User: The target is a bacterial ABM domain-containing protein: MILVTGSAIARQDSIDEVRRLSLEHVQRSRAEPGCISHAVHVDCENPLKFVFIEQWADRAALLAHFAVPASRGFARALQALVSEPTTLEVYDAARMTGL

The starting minibinder is: MGNMSEEERVEKLDEIIDLLEEAVESIASKGELSEEDERMIEMLYDAQQAVYPVLYFNLDKFEEAAEQALEALREYRESQ

Model: Every structure and binding outcome here is computed, and none is measured.

User: The first variant changes binder Glu42 to Gln and Tyr56 to Phe, both in helix 2. Glu42 forms a salt bridge with target Arg59. Tyr56 rests against target Phe66, Arg72 and Ala75, with hydrogen bonds to Gln79 and the Phe66 backbone. If built, would this beat the starting design?

Model: Probably not; it would fall short. No reliable binding arrangement emerges. Losing the charge or the hydroxyl could be responsible, but the pair does not separate them.

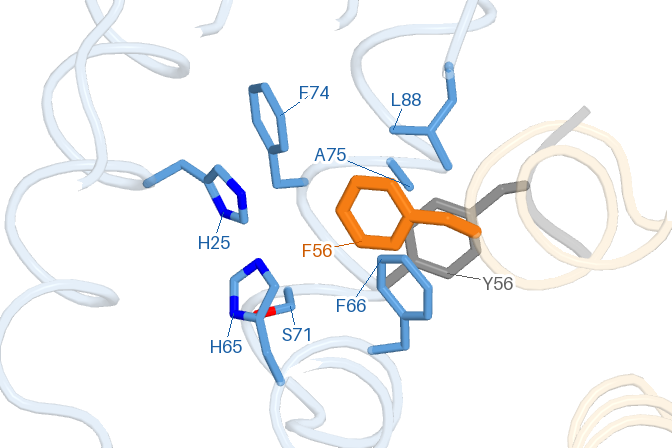
Tyr56 to Phe, with the old side chain gray, the new one orange, and target residues including Phe66, Ser71 and Ala75 blue. Throughout, dashed lines are the polar contacts of just the one model drawn; only those that persist from model to model count as bonds in the text.

User: Binder Leu55 lies against target Arg72 and makes a backbone hydrogen bond with Gln79. What would you expect Leu55 to Gly to do to binding?

Model: Probably weaken it greatly. The binder's placement becomes uncertain. Glycine removes the side chain and makes a helix more flexible, and either could matter.

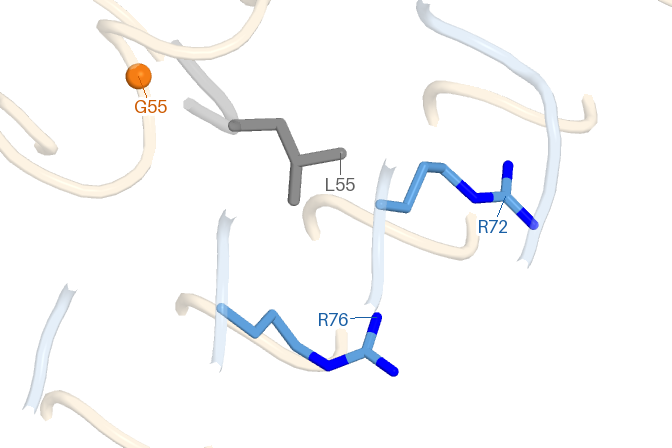
Leu55 to Gly, near target Arg72 and Arg76.

User: Does Tyr56 to Ser, replacing the binder ring that meets target Phe66, Arg72 and Ala75, tighten or loosen the modelled complex?

Model: It loosens the modelled complex. Serine only grazes target Gln79 and Thr86. It keeps a hydroxyl but is probably too short to fill the ring's space or reach the target's Phe66 backbone.

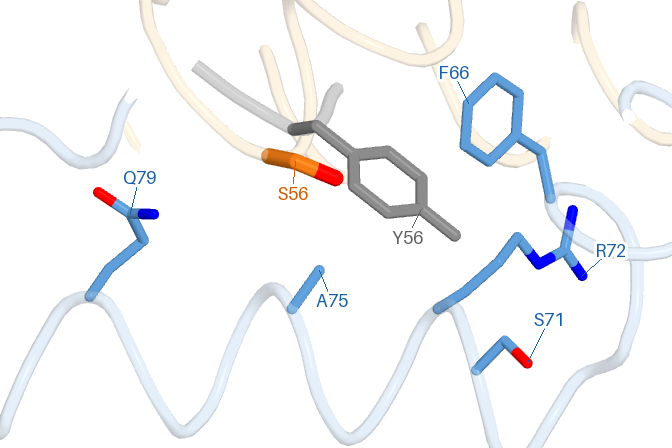
Tyr56 to Ser, with target Phe66, Arg72, Ala75 and Gln79.

User: Binder Asp14, in helix 1, forms salt bridges with target Arg72 and Arg76, while Leu55 contacts target Arg72 and Gln79. Would Asp14 to Ile with Leu55 to Gln beat the running best?

Model: Probably not; it would fall far short. The new contacts cannot be assigned with confidence. One mutation removes a charge and the other a hydrophobic surface, and either may contribute.

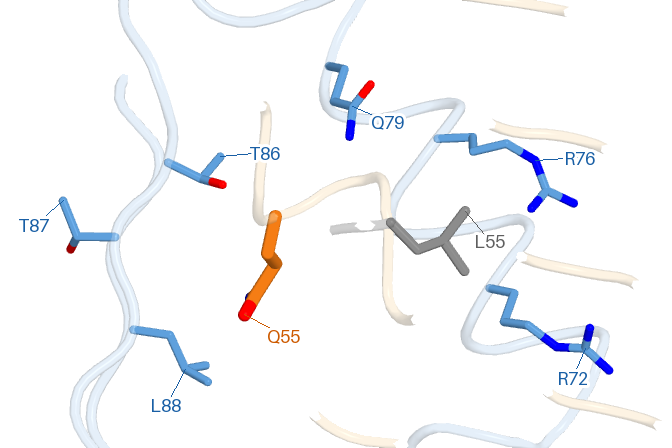
Leu55 to Gln, overlaid on the earlier design's pose, near target Arg72, Arg76 and Gln79.

User: Binder Ile17 touches target Ala67 and Arg72, and Asp18 pairs with that arginine. What should Ile17 to Val with Asp18 to Leu do to binding, if anything?

Model: Probably nothing, so neither is kept. Val17 brushes target Arg72 and Leu18 has no lasting contact. Binder Val10 also loses target Arg76, and Leu55 its bond to target Gln79. The Asp18 salt bridge appears dispensable.

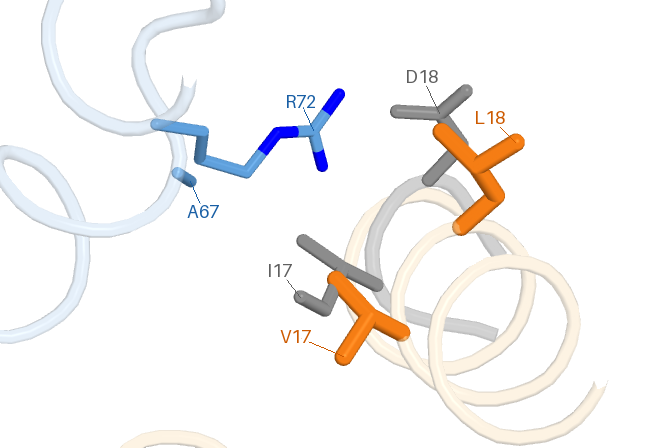
Ile17 to Val and Asp18 to Leu, with target Ala67 and Arg72.

User: Binder Gln49 hydrogen-bonds to target Arg59. In the model, does Gln49 to Ala tighten or loosen the complex?

Model: Neither; predicted binding is about the same, and the running best stays. Alanine skims target Arg59 and Leu63, and binder Tyr45 stops packing against that arginine. The hydrogen bond seems to add little.

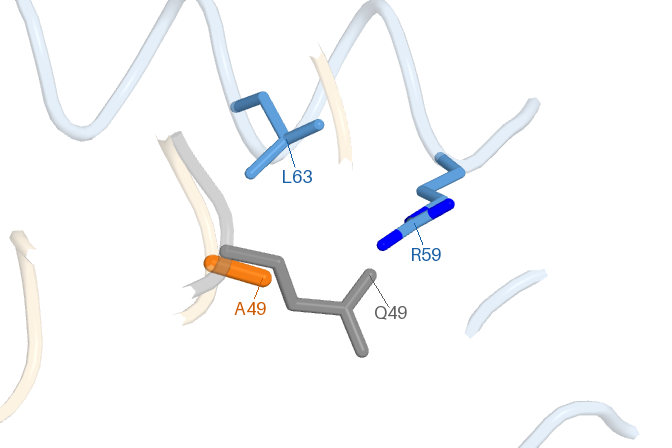
Gln49 to Ala, beside target Arg59 and Leu63.

User: Binder Tyr45 covers target Arg59, Ala60 and Leu63, with a backbone hydrogen bond to Arg59. If built, would Tyr45 to Leu outdo the running best?

Model: Probably not; weaker binding is expected. The binder finds no dependable position, perhaps because leucine cannot cover the patch as a broad ring does.

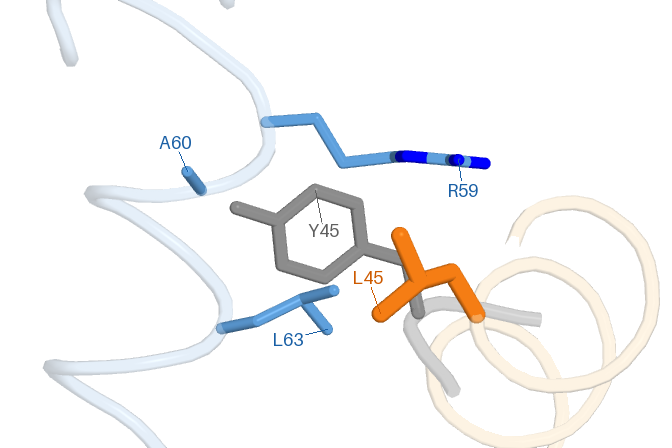
Tyr45 to Leu, with target Arg59, Ala60 and Leu63.

User: Binder Asp46 forms a salt bridge with target Arg59. What would you expect from Asp46 to Tyr?

Model: Probably much weaker binding. No trustworthy arrangement is predicted. A bulky neutral ring gives up the charge pairing, which is a likely cause.

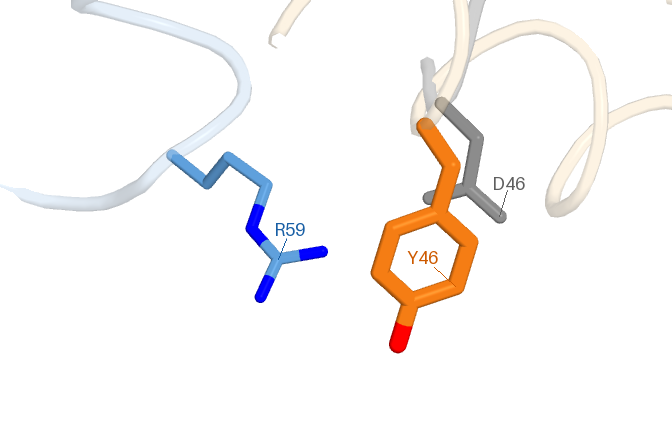
Asp46 to Tyr, near target Arg59.

User: Binder Ile17 and Glu21 both touch target Ala67, and Ile17 also meets target Arg72. Does Ile17 to Asn with Glu21 to Ile tighten or loosen the complex?

Model: It loosens the modelled complex, leaving its geometry uncertain. Asparagine is polar and less suited to helices, while isoleucine removes a charge at position 21, so either could be at fault.

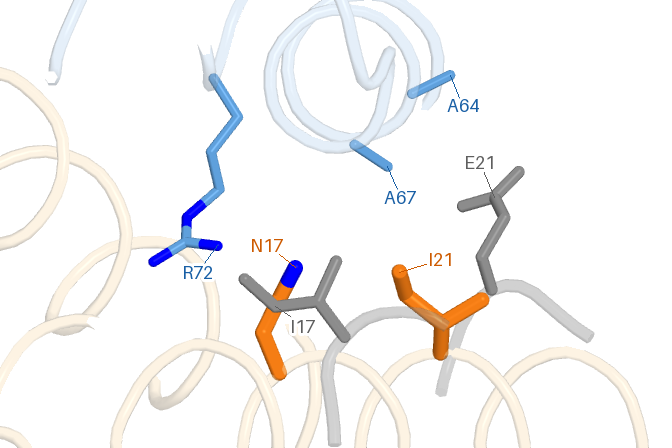
Ile17 to Asn and Glu21 to Ile, with target Ala64, Ala67 and Arg72.

User: Would Asp14 to Tyr alone, replacing the binder's acidic partner for target Arg72 and Arg76, beat the running best?

Model: Probably not; it would fall well short. No clear binding mode appears, suggesting that the starting design leans on those salt bridges or accommodates the ring poorly.

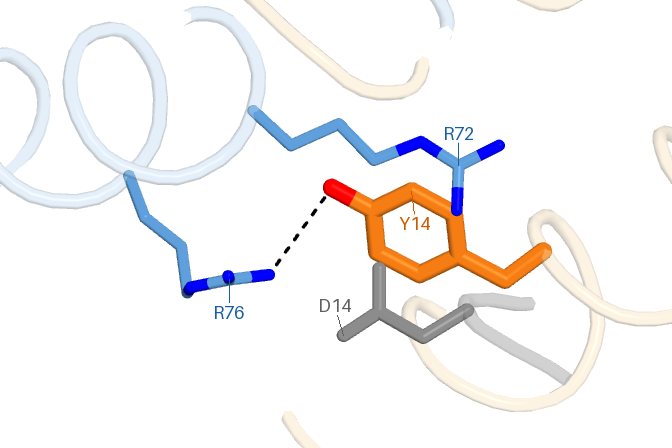
Asp14 to Tyr, beside target Arg72 and Arg76.

User: Binder Pro53, within helix 2, has no consistent target contact. What would you expect Pro53 to Leu to do to binding?

Model: Probably strengthen it greatly, and this becomes the running best. Leu53 lightly touches target Phe66 and Leu88, and binder Gln49 gains target Val90, while helix 1 loses contacts with target Arg76 and Ala67. These shifts hardly explain so large a gain. Removing a proline, which interrupts backbone hydrogen bonding, may steady the binding helix.

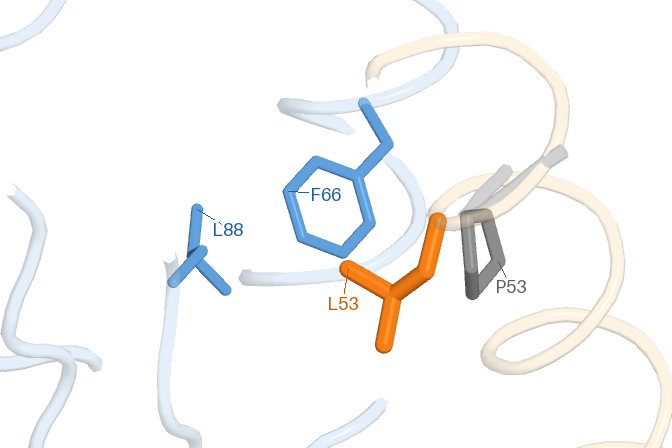
Pro53 to Leu, with target Phe66 and Leu88.

User: Binder Val10 now just grazes target Arg72, and Tyr52 sits against target Phe66 and Ala67. Does Val10 to Ala with Tyr52 to Phe tighten or loosen the complex?

Model: It loosens the modelled complex sharply. Ala10 makes no steady contact, Phe52 keeps the ring's partners and adds target Leu63, and binder Gln49 loses target Val90. The contacts do not clearly account for a drop this large.

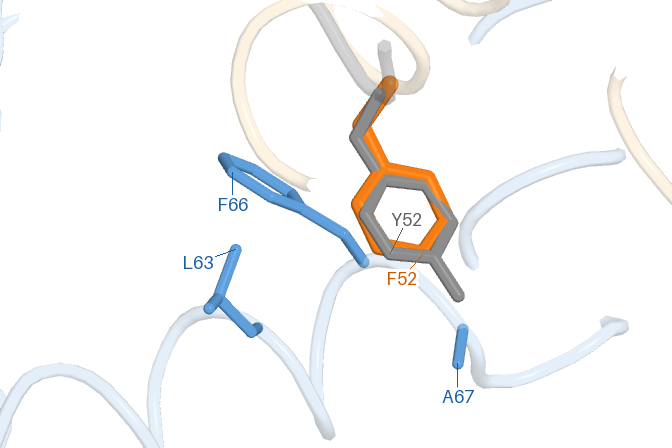
Tyr52 to Phe, with target Leu63, Phe66 and Ala67.

User: Binder Gln48 touches target Leu63, and Phe57 lies on target Thr86 and Leu88. If built, would Gln48 to Glu with Phe57 to Thr beat the running best?

Model: Most likely, yes, by a wide margin, and both join Leu53 in the running best. Glu48 still touches target Leu63, and Thr57 meets target Thr86, Thr87 and Leu88. Binder Tyr56 gains a hydrogen bond to target Ser71, a backbone bond to Thr86 and packing against Leu88. The smaller threonine may let its neighbor settle closer, though neither mutation can be credited alone.

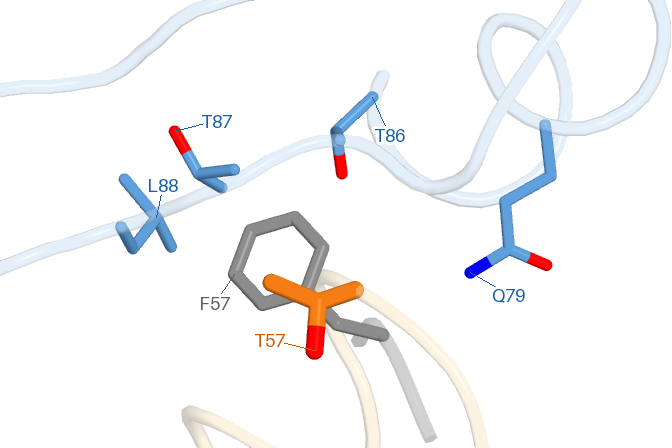
Phe57 to Thr, beside target Thr86, Thr87 and Leu88.

User: Binder Tyr45 now contacts target Arg59 and Leu63, and Leu53 rests on target Leu88 and Val90. What should Tyr45 to Met with Leu53 to Phe do to binding?

Model: Probably weaken it greatly. Met45 covers target Arg59, Ala60 and Leu63 without the old backbone bond, and Phe53 keeps only target Leu88. Binder Gln49 loses target Val90, and Tyr56 loses target Leu88. The fit along this target strand may suffer, though either mutation could be responsible.

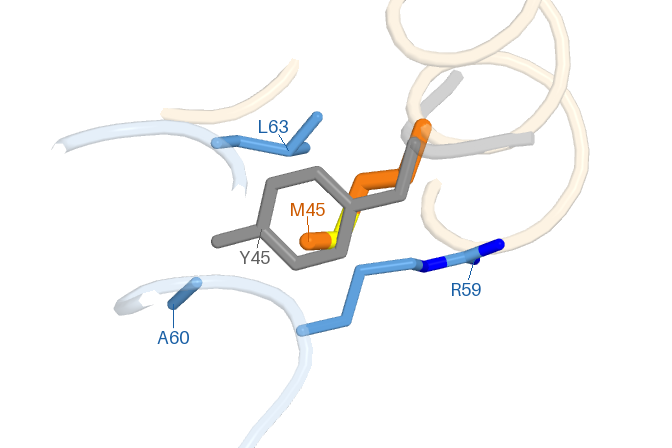
Tyr45 to Met, with target Arg59, Ala60 and Leu63.

User: Binder Asp14 now pairs only with target Arg72, and Tyr52 still meets target Phe66 and Ala67. Does Asp14 to Trp with Tyr52 to Phe tighten or loosen the complex?

Model: Neither; modelled binding is about level, so they are not kept. Trp14 lies against target Arg72 and Phe52 adds target Leu63, while binder Tyr56 loses its bond to target Ser71. Tryptophan against arginine may stand in for the salt bridge in this design. The result also hints that Val10 to Ala drove the earlier loss with Phe52, although the backgrounds differ.

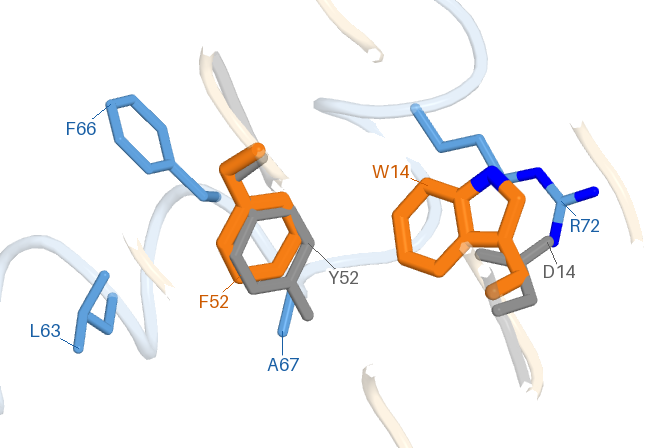
Asp14 to Trp and Tyr52 to Phe, with target Leu63, Phe66, Ala67 and Arg72.

User: Binder Leu55 makes a backbone hydrogen bond with target Gln79. Would Leu55 to Tyr outdo the running best?

Model: Probably not; it would fall short. Tyr55 lies against target Arg72 and Arg76, and the backbone bond moves from Gln79 to Arg76. The larger ring may shift this end of the helix unfavorably despite its added contacts.

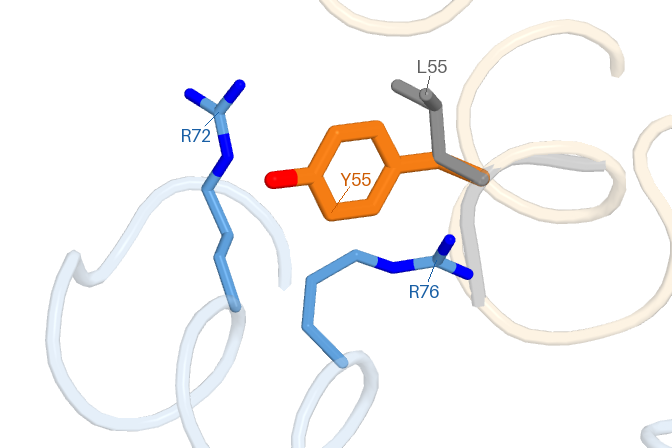
Leu55 to Tyr, beside target Arg72 and Arg76.

User: Binder Asp46 pairs with target Arg59, while Tyr56 engages target Phe66, Ser71, Arg72, Ala75, Thr86 and Leu88. What would you expect from Asp46 to Glu with Tyr56 to Ile?

Model: Probably far weaker binding. Glu46 preserves the salt bridge, but Ile56 touches only target Phe66 and Leu88 and makes none of tyrosine's hydrogen bonds. Losing the tyrosine is the likelier cause, though it is not isolated here.

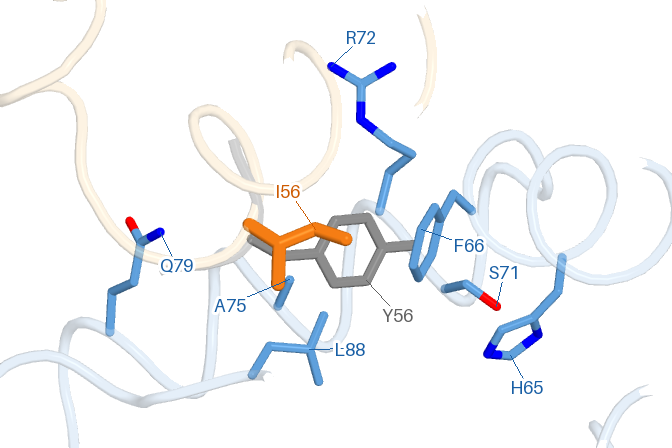
Tyr56 to Ile, with target Phe66, Ser71, Arg72, Ala75 and Leu88.

User: Binder Glu42 also forms a salt bridge with target Arg59. Does Glu42 to His tighten or loosen the complex?

Model: Neither; computed binding is about unchanged, and Glu42 stays. Histidine only brushes the arginine, suggesting that binder Asp46 supplies the more important charge.

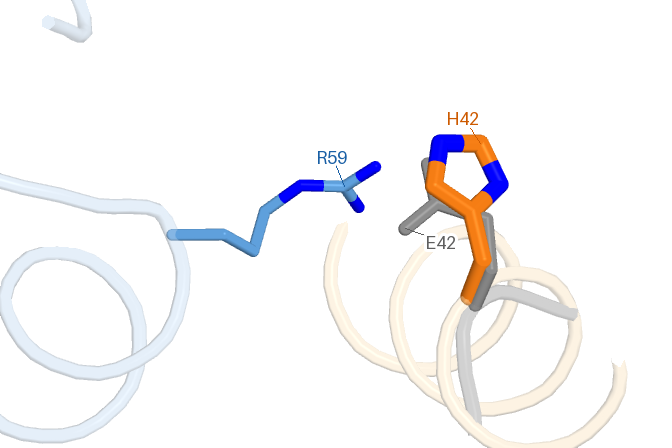
Glu42 to His, near target Arg59.

User: Binder Asp14 pairs with target Arg72, and Asn58, in the loop after helix 2, touches target Pro85. If built, would Asp14 to Gly with Asn58 to Met beat the running best?

Model: Probably not; it would fall far short. The binder cannot be placed reliably. Glycine offers the arginine neither charge nor packing and may destabilize helix 1, while methionine may disturb the loop.

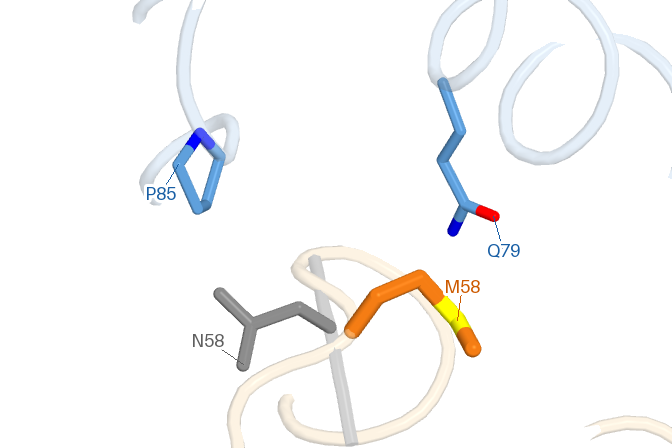
Asn58 to Met, overlaid on the earlier design's pose, near target Gln79 and Pro85.

User: Which design is best overall?

Model: The one carrying Gln48 to Glu, Pro53 to Leu and Phe57 to Thr, which has a confidently modelled interface and is predicted to bind far better than the start: MGNMSEEERVEKLDEIIDLLEEAVESIASKGELSEEDERMIEMLYDAEQAVYLVLYTNLDKFEEAAEQALEALREYRESQ

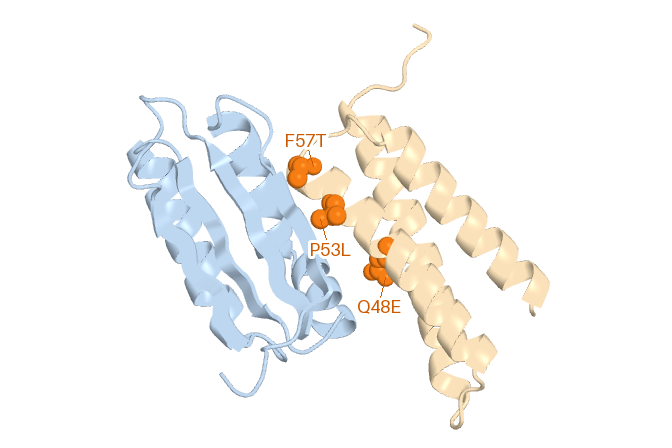
The final complex, with the target pale blue, the binder pale orange and the side chains that differ from the start as orange spheres.

User: What does this target want from a binder?

Model: The predictions favor a helix laid across the target's hydrophobic Leu63, Phe66, Leu88 and Val90. Binder Tyr56 has the most extensive contacts, combining ring packing with hydrogen bonds, and every variant replacing it fares worse. Tyrosine is also favored at binder position 45, with an aromatic ring at 52 and leucine at 53 and 55. Thr57, against target residues 86 to 88, and Glu48 are supported as a pair.

Around that patch, the predictions favor an acid at binder position 46 for target Arg59, and aspartate at 14 for target Arg72, although tryptophan at 14 is tolerated alongside Phe52 in the improved design. Binder positions 18, 42 and 49 appear more forgiving.

The changes to avoid in the binder, on these predictions, are proline at 53, glycine or tyrosine at 55, tyrosine at 14 or 46, and smaller side chains at 45 or 56.